The target is the PqqA binding protein from Gammaproteobacteria.

Target sequence: MIENHHIINIAPLHRFQWEEAQQCFVILYPEGMVQLNPTAGEILRRCDGQRCVTDIVRDLQNTFPEGGNAIAADVSDFLEAAQEHGWISIK

Starting nanobody, numbered sequentially along the chain: QVKLEESGGGSVQAGGSLRLSCAASGHDLKYYSMGWFRQVPGKEREGVARIRLRSGSTWYADSVRDRFTISQDNAKNTVYLQMNSLKLEDTAIYYCTLERSVPLVRGEGDIVWGQGTQVTVSS

Here is the predicted structure of the unmutated complex.
């Protein structure tokens, strides 16, 4: 269960990067690659092992002001799902 | 395969109320949102209301805010649209929808549409 104070990082043995040929963010892991939805990519690029959930939401709200209050709910739903997939860890 | 079972439409006089229901047949829908779009023949579909199944947070179109309420039954993957103070302009086909609240992977974003339920408001 992910809470606002938790600091979020990309999980061990996973790498997050932009893939120029496909024009999307990806997660690379030893046995494959995941092509991310744009919203997932924007959230994950802020999962740097230094930002907590509150900081991630604030940064996204500053970058995408049209998202308003929905951004917090989107981030919460995303991080829970990403943790279940093993893409992220709590520091 | 997820299927949507819709019910509750019909005819009502202006100022009256109707309640729509939509049940999703599926597993593991907590990261999904459900809601309604509506369509007047010859016009584009418009969003009416949505609810995130995990948190219960809601969204409403400005045209229905304070008159319509979307809610969920936590145990049954079912959502309800309570439509109060109905107006002639609320006459439309109402489509239940299911979609991921936040798509994770590329290509993940398809909306599942119900068959549609006629709502007719008369004077």
């Amino acid at each position: 269960m992910i809470e606002n104070h938790h600091i979020i990082n990309i999980a061990p043995l996973h790498r997050f990067q932009w893939e120029e040929a496909q024009q999307c963010f990806v997660i690379l892991y030893p046995e494959g690659m995941v092509q991310l939805n744009p919203t997932a990519g924007e959230i994950l690029r802020r999962c740097d092992g230094q930002r907590c959930v509150t900081d991630i939401v604030r940064d996204l709200q500053n970058t995408f002001p049209e998202g308003g209050n929905a951004i917090a709910a989107d981030v919460s739903d995303f991080l829970e799902a990403a943790q279940e997939h093993g893409w992220i860890s709590i520091k | 395969q997820v299927k949507l079972e819709e019910s509750g439409g019909g005819s009502v006089q202006a100022g009256g109320s109707l309640r729509l229901s939509c049940a999703a047949s599926g597993h593991d829908l907590k990261y999904y949102s459900m809601g309604w779009f509506r369509q007047v023949p010859g016009k584009e579909r418009e969003g009416v209301a949505r609810i995130r199944l995990r948190s219960g947070s809601t969204w409403y179109a400005d045209s229905v805010r304070d008159r319509f309420t979307i809610s969920q039954d936590n145990a049954k993957n079912t959502v309800y649209l309570q439509m109060n103070s109905l107006k002639l302009e609320d006459t439309a086909i109402y489509y239940c929808t299911l979609e991921r609240s936040v798509p994770l992977v590329r290509g993940e974003g398809d909306i599942v549409w119900g068959q549609g339920t006629q709502v007719t408001v008369s004077s």

All structures and outcomes here are computed predictions, untested by experiment.

The first trial makes P103->S + L104->N + R106->Y in the binder's CDR3, and the modelled interface deteriorates sharply. In the starting design, P103 rests against target N37, while L104 pairs its backbone with N37 and packs against target F78, A81 and W87. Binder R106 lies along target C24 and Q35, hydrogen bonding to Q35 and the Q22 backbone. The variant cannot be placed reliably on the target, and no single mutation can be blamed.

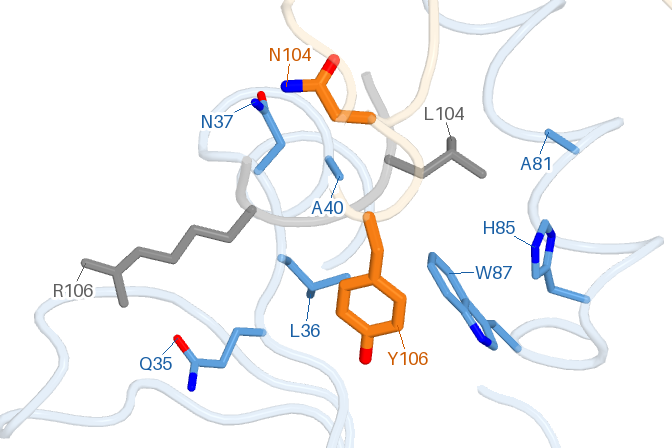
R106->Y and L104->N are overlaid on the starting pose near target Q35, N37 and W87, with old side chains gray, new ones orange and target residues blue. Here and below, any dashes link polar atoms that lie close in one sampled model; the description keeps to bonds found in a majority of the models.

Y31->H + R52->Y + S101->E, spanning all three CDRs, also scores far below the starting design. Binder Y31 originally lies against D77, E80, A81 and E84 on a target helix, and R52 forms salt bridges with target D74 and D77, which S101 only grazes. No dependable binding mode emerges. Removing a positive charge and adding a negative one beside these aspartates is a plausible cause.

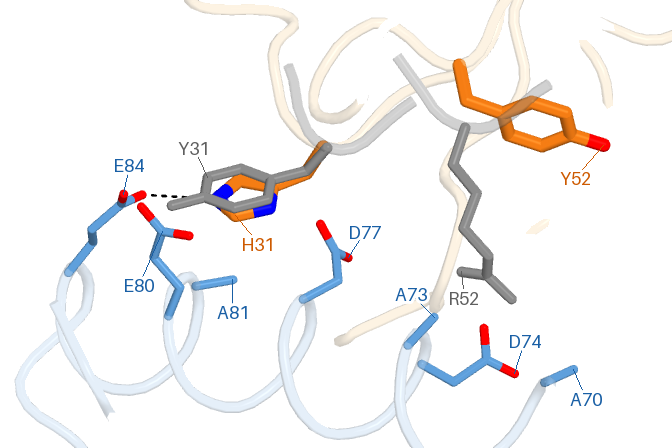
Y31->H and R52->Y are shown with target A73, D74, D77, E80, A81 and E84.

With R52->H + V102->A + P103->S, predicted binding is greatly reduced. The mutations remove the binder's salt-bridging arginine, shorten the valine that meets target D74 and F78, and replace the rigid proline beside target N37. The resulting pose is too uncertain to show which change matters.

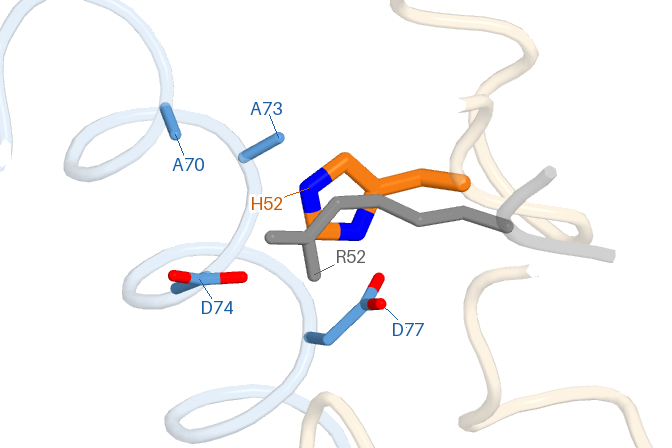
R52->H is shown beside target A70, A73, D74 and D77.

S33->I, in CDR1, is predicted to be beneficial. Neither side chain makes a lasting contact with the target, but binder S101 now packs against target D77 and hydrogen bonds to it. The larger, branched isoleucine may act indirectly by supporting the conformation of CDR3. This variant becomes the best design so far.

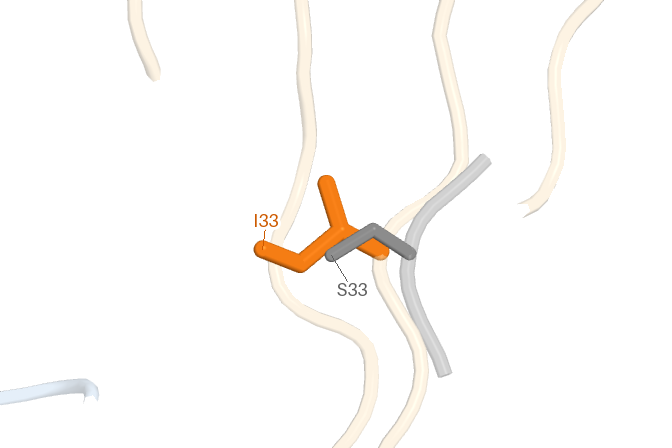
S33->I is shown with no target residue close enough to draw.

Adding I111->P in CDR3 improves the modelled interface. Position 111 does not engage the target before or after, so contacts do not explain the gain. Proline restricts backbone rotation and may steady the base of the loop. The best design so far now carries S33->I + I111->P.

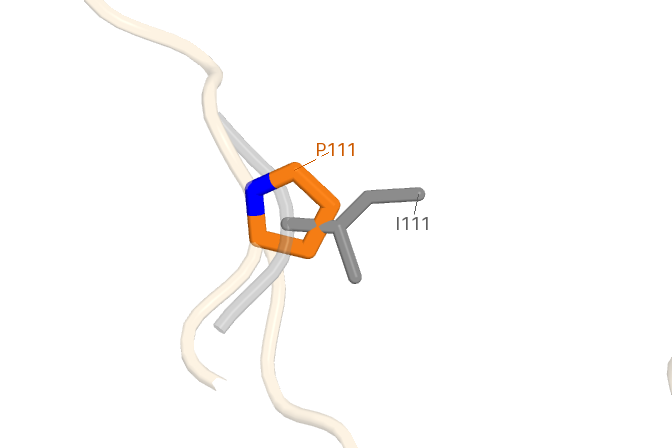
I111->P is shown with no target residue in drawing range.

Y31->F + R52->K + V102->P is computed to be strongly unfavorable. Binder F31 lacks the tyrosine's hydrogen bond to target E84 and its contact with D77. Binder K52 keeps the salt bridges to target D74 and D77 but leaves A73. Binder V102 by now nestles among target T39, I43, D74 and F78, whereas proline reaches only D77 and F78. Elsewhere, binder V105 gains contact with target V34, but R54 loses its bond to target S76 and S101 disengages from target D77. These scattered losses suggest a poorer overall fit, without singling out one mutation.

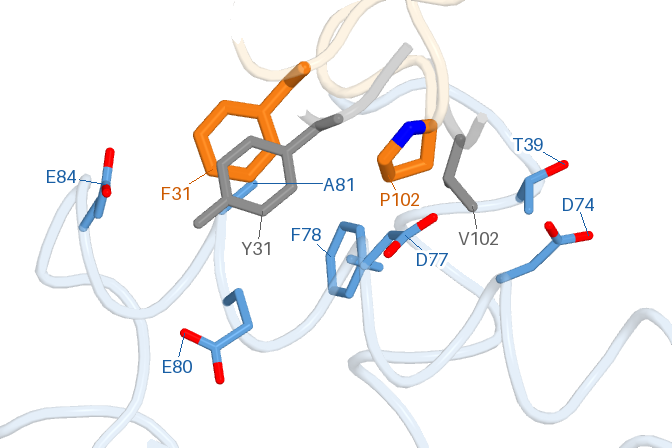
Y31->F and V102->P are shown with target T39, D74, D77, F78 and E84.

R52->H alone, in CDR2, scores far below the best design so far. Histidine still touches target A73, but the salt bridges to D74 and D77 disappear. Short and mostly uncharged at neutral pH, it appears to be a poor substitute for a long cation that can span these carboxylates.

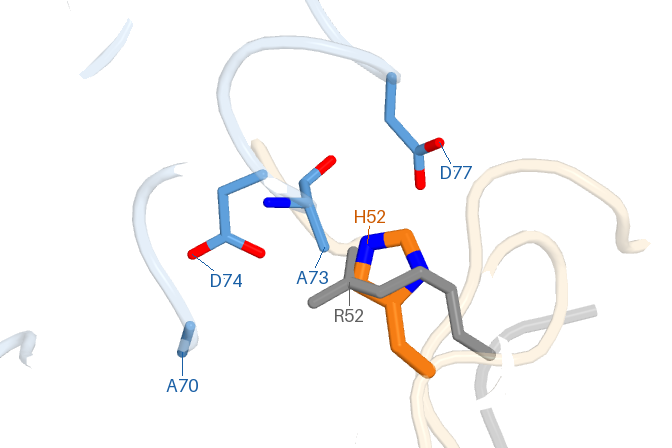
R52->H is drawn with target A70, A73, D74 and D77.

Y31->N, in CDR1, is predicted to be highly deleterious. Tyrosine covers target D77, E80, A81 and E84 and hydrogen bonds to E84, while asparagine touches only A81. Binder R54 gains a salt bridge to target E84 but loses its bond to S76, and binder V102 leaves target I43. The helix seems to need a broad ring lying over its alanine and the aliphatic stems of its acidic side chains.

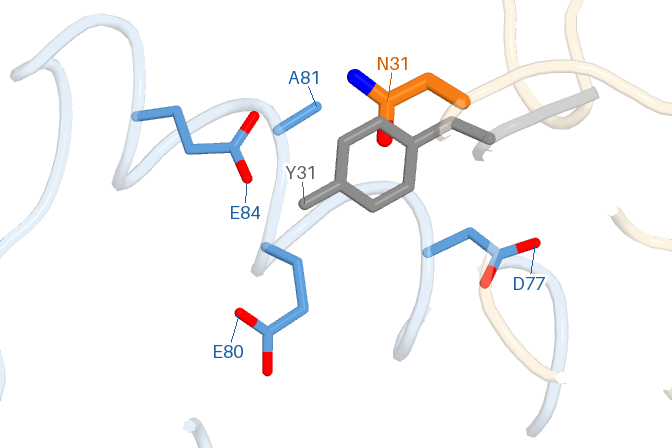
Y31->N is shown against target D77, E80, A81 and E84.

The CDR3 mutation R100->Y reduces predicted binding. The arginine only brushes target A81, and tyrosine finds no stable contact. Binder L104 picks up target H85 as binder V102 loses target I43. Direct contacts explain little here, though a loop shift or the loss of positive charge near an acidic surface could contribute.

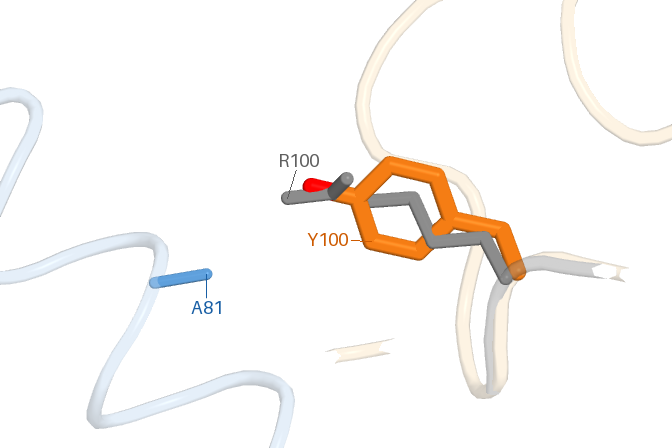
R100->Y is shown near target A81.

Farther along CDR3, R106->Q is computed to be unfavorable. Glutamine preserves the packing against target C24 and Q35 and the backbone pairing with Q35, and it adds packing and a hydrogen bond at target L36. However, it loses arginine's hydrogen bond to the target's Q22 backbone and the additional bond to Q35. The new contacts apparently do not make up for the lost reach or charge.

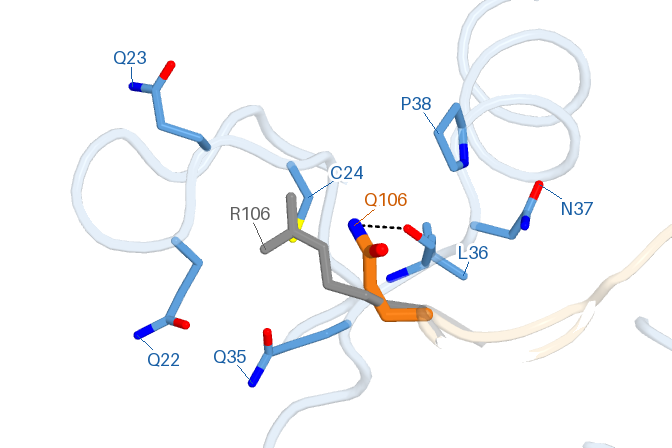
R106->Q is shown with target Q22, C24, Q35 and L36.

With K30->L + Y31->R + R54->I, the modelled interface deteriorates severely. Beforehand, binder K30 forms a salt bridge with target E84, Y31 covers the helix, and R54 bonds to target S76 and D77. The variant has no trustworthy pose. Replacing these cations with hydrophobic residues while removing the ring probably spoils the match to the acidic helix, although the effects cannot be separated.

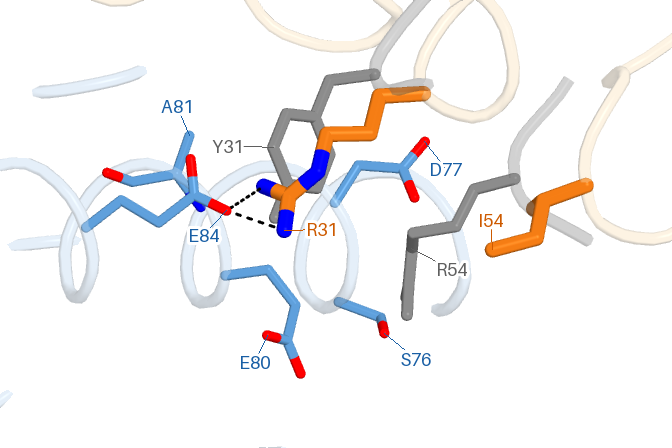
Y31->R and R54->I are shown with target S76, D77, E80, A81 and E84.

R106->K leaves predicted binding essentially unchanged. Lysine retains the packing against target C24 and Q35, the backbone pairing with Q35 and, unlike glutamine, the bond to the Q22 backbone. The additional bond to Q35 is lost and thus seems dispensable, suggesting that a long cation reaching Q22 is what counts. The binder keeps R106.

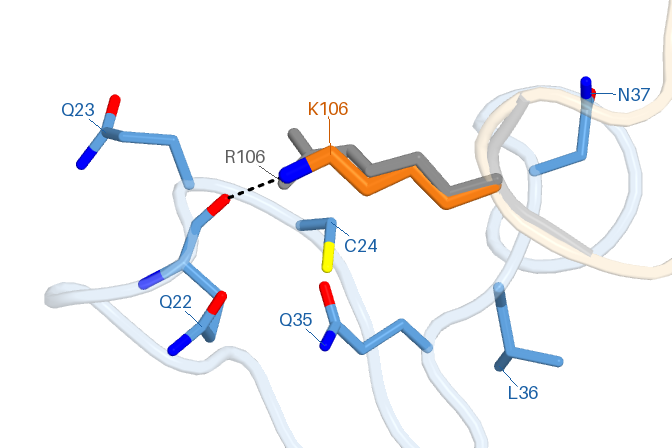
R106->K is shown with target Q22, C24, Q35 and L36.

E99->W, early in CDR3, is predicted to be neutral. Neither residue holds a contact with the target, which may be why such a large change in size and charge is tolerated. The mutation is not carried forward.

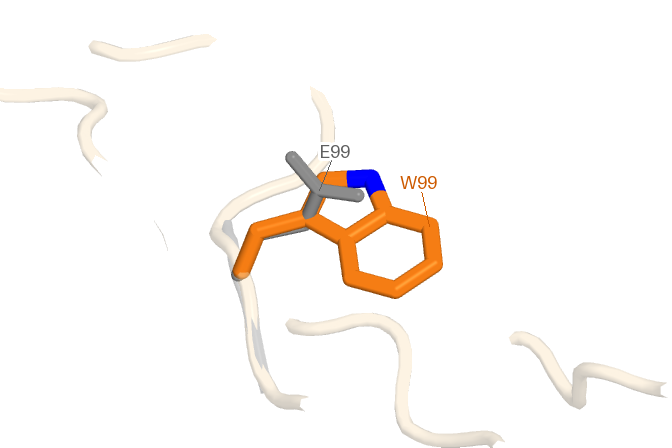
E99->W is shown with no target residue near enough to include.

In CDR2, R54->H scores below the best design so far. Arginine's hydrogen bond to target S76 and salt bridge to D77 give way to a hydrogen bond with D77. A polar link survives, but it probably offers less than a charged pair on this acidic surface.

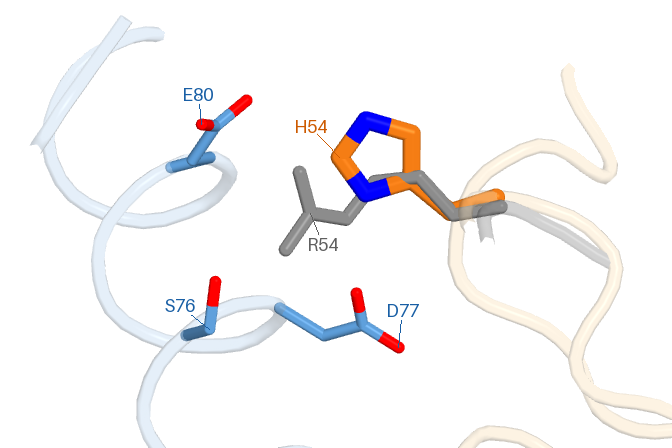
R54->H is shown beside target S76, D77 and E80.

With Y31->F + L104->E + V105->F, predicted binding is improved. Binder F31 keeps the ring's packing along the helix without the hydrogen bond to target E84. Binder E104 retains the backbone pairing with target N37 and the contact with F78, trading packing against W87 for a hydrogen bond to H85. Where binder V105 only skimmed the surface, F105 packs against target V34 and W87, a hydrophobic patch suited to an aromatic ring. Binder R52 also gains packing against target D77, and R106 a further bond to target Q22. The CDR3 changes are plausible sources of the gain, but neither is tested alone. All three mutations join the best design so far.

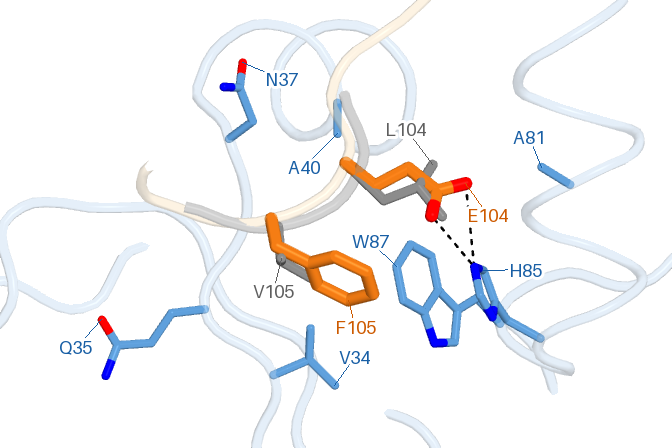
L104->E and V105->F are shown with target V34, N37, H85 and W87.

The reversion F31->Y scores about level with this new design. Tyrosine restores the hydrogen bond to target E84 and packs against the same D77, E80, A81 and E84. Together with the asparagine result, this suggests that the ring does the work and the hydroxyl adds little. The binder keeps F31.

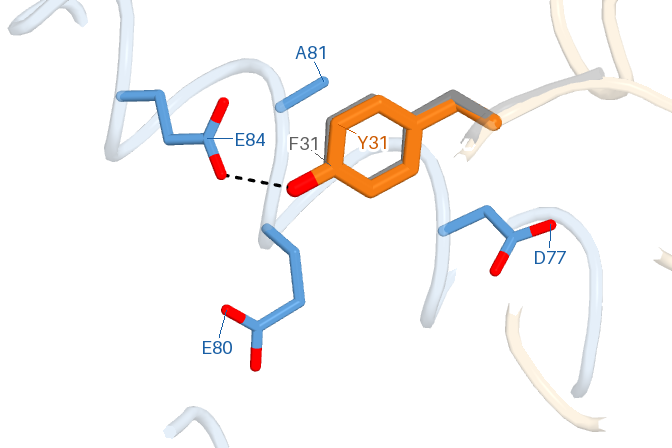
F31->Y is shown against target D77, E80, A81 and E84.

R54->L is computed to be very unfavorable. In the best design so far, binder R54 hydrogen bonds to target S76 and makes packing contacts and salt bridges with D77 and E80. With leucine, the binder cannot be positioned with confidence. Leucine offers neither charge nor side-chain hydrogen bonding, which may explain why it costs more than histidine did in the earlier design.

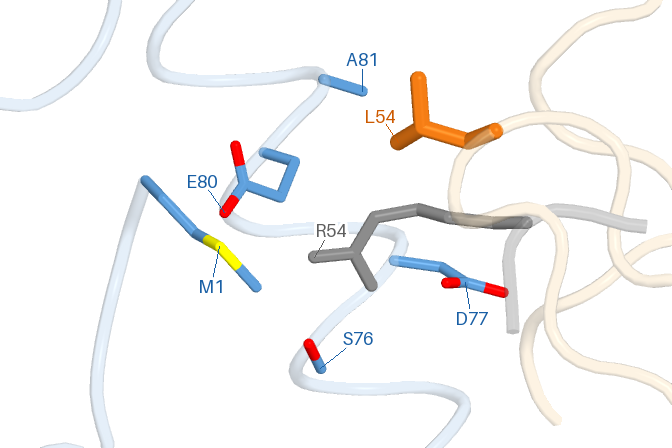
R54->L is shown with target S76, D77, E80 and A81.

The best design overall carries Y31->F + S33->I + L104->E + V105->F + I111->P. It scores far above the starting nanobody, and its interface is predicted with confidence.

Final sequence: QVKLEESGGGSVQAGGSLRLSCAASGHDLKFYIMGWFRQVPGKEREGVARIRLRSGSTWYADSVRDRFTISQDNAKNTVYLQMNSLKLEDTAIYYCTLERSVPEFRGEGDPVWGQGTQVTVSS

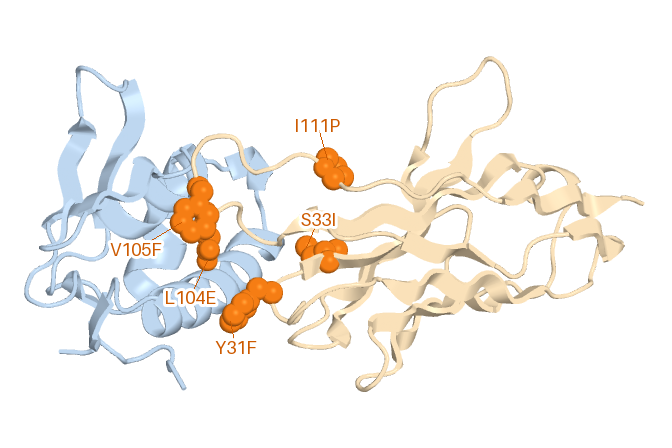
The final complex is shown with the target pale blue, the binder pale orange and the side chains that differ from the start as orange spheres.

Against this target's acidic helix, the predictions favor long cations and an aromatic ring. Binder R52 pairs with target D74 and D77, and binder R54 with target D77 and E80, while either F or Y serves at binder position 31. Binder K30 adds a salt bridge to target E84, though its contribution is never isolated.

In the binder's CDR3, the favored design sets V102 against target T39, I43 and F78, and P103 against target N37. The backbones of binder positions 104 and 106 pair with target N37 and Q35, and 106 suits R or K, which reach target Q22. Binder E104 and F105 are favored in combination, bonding to target H85 and covering V34 and W87. Away from the contact surface, binder I33 and P111 each improve predicted binding, perhaps by shaping the loop.

The predictions argue against histidine at binder position 52, histidine or leucine at 54, a small polar residue such as asparagine at 31, and exchanging the charged side chains at 100 and 106 for tyrosine and glutamine, respectively.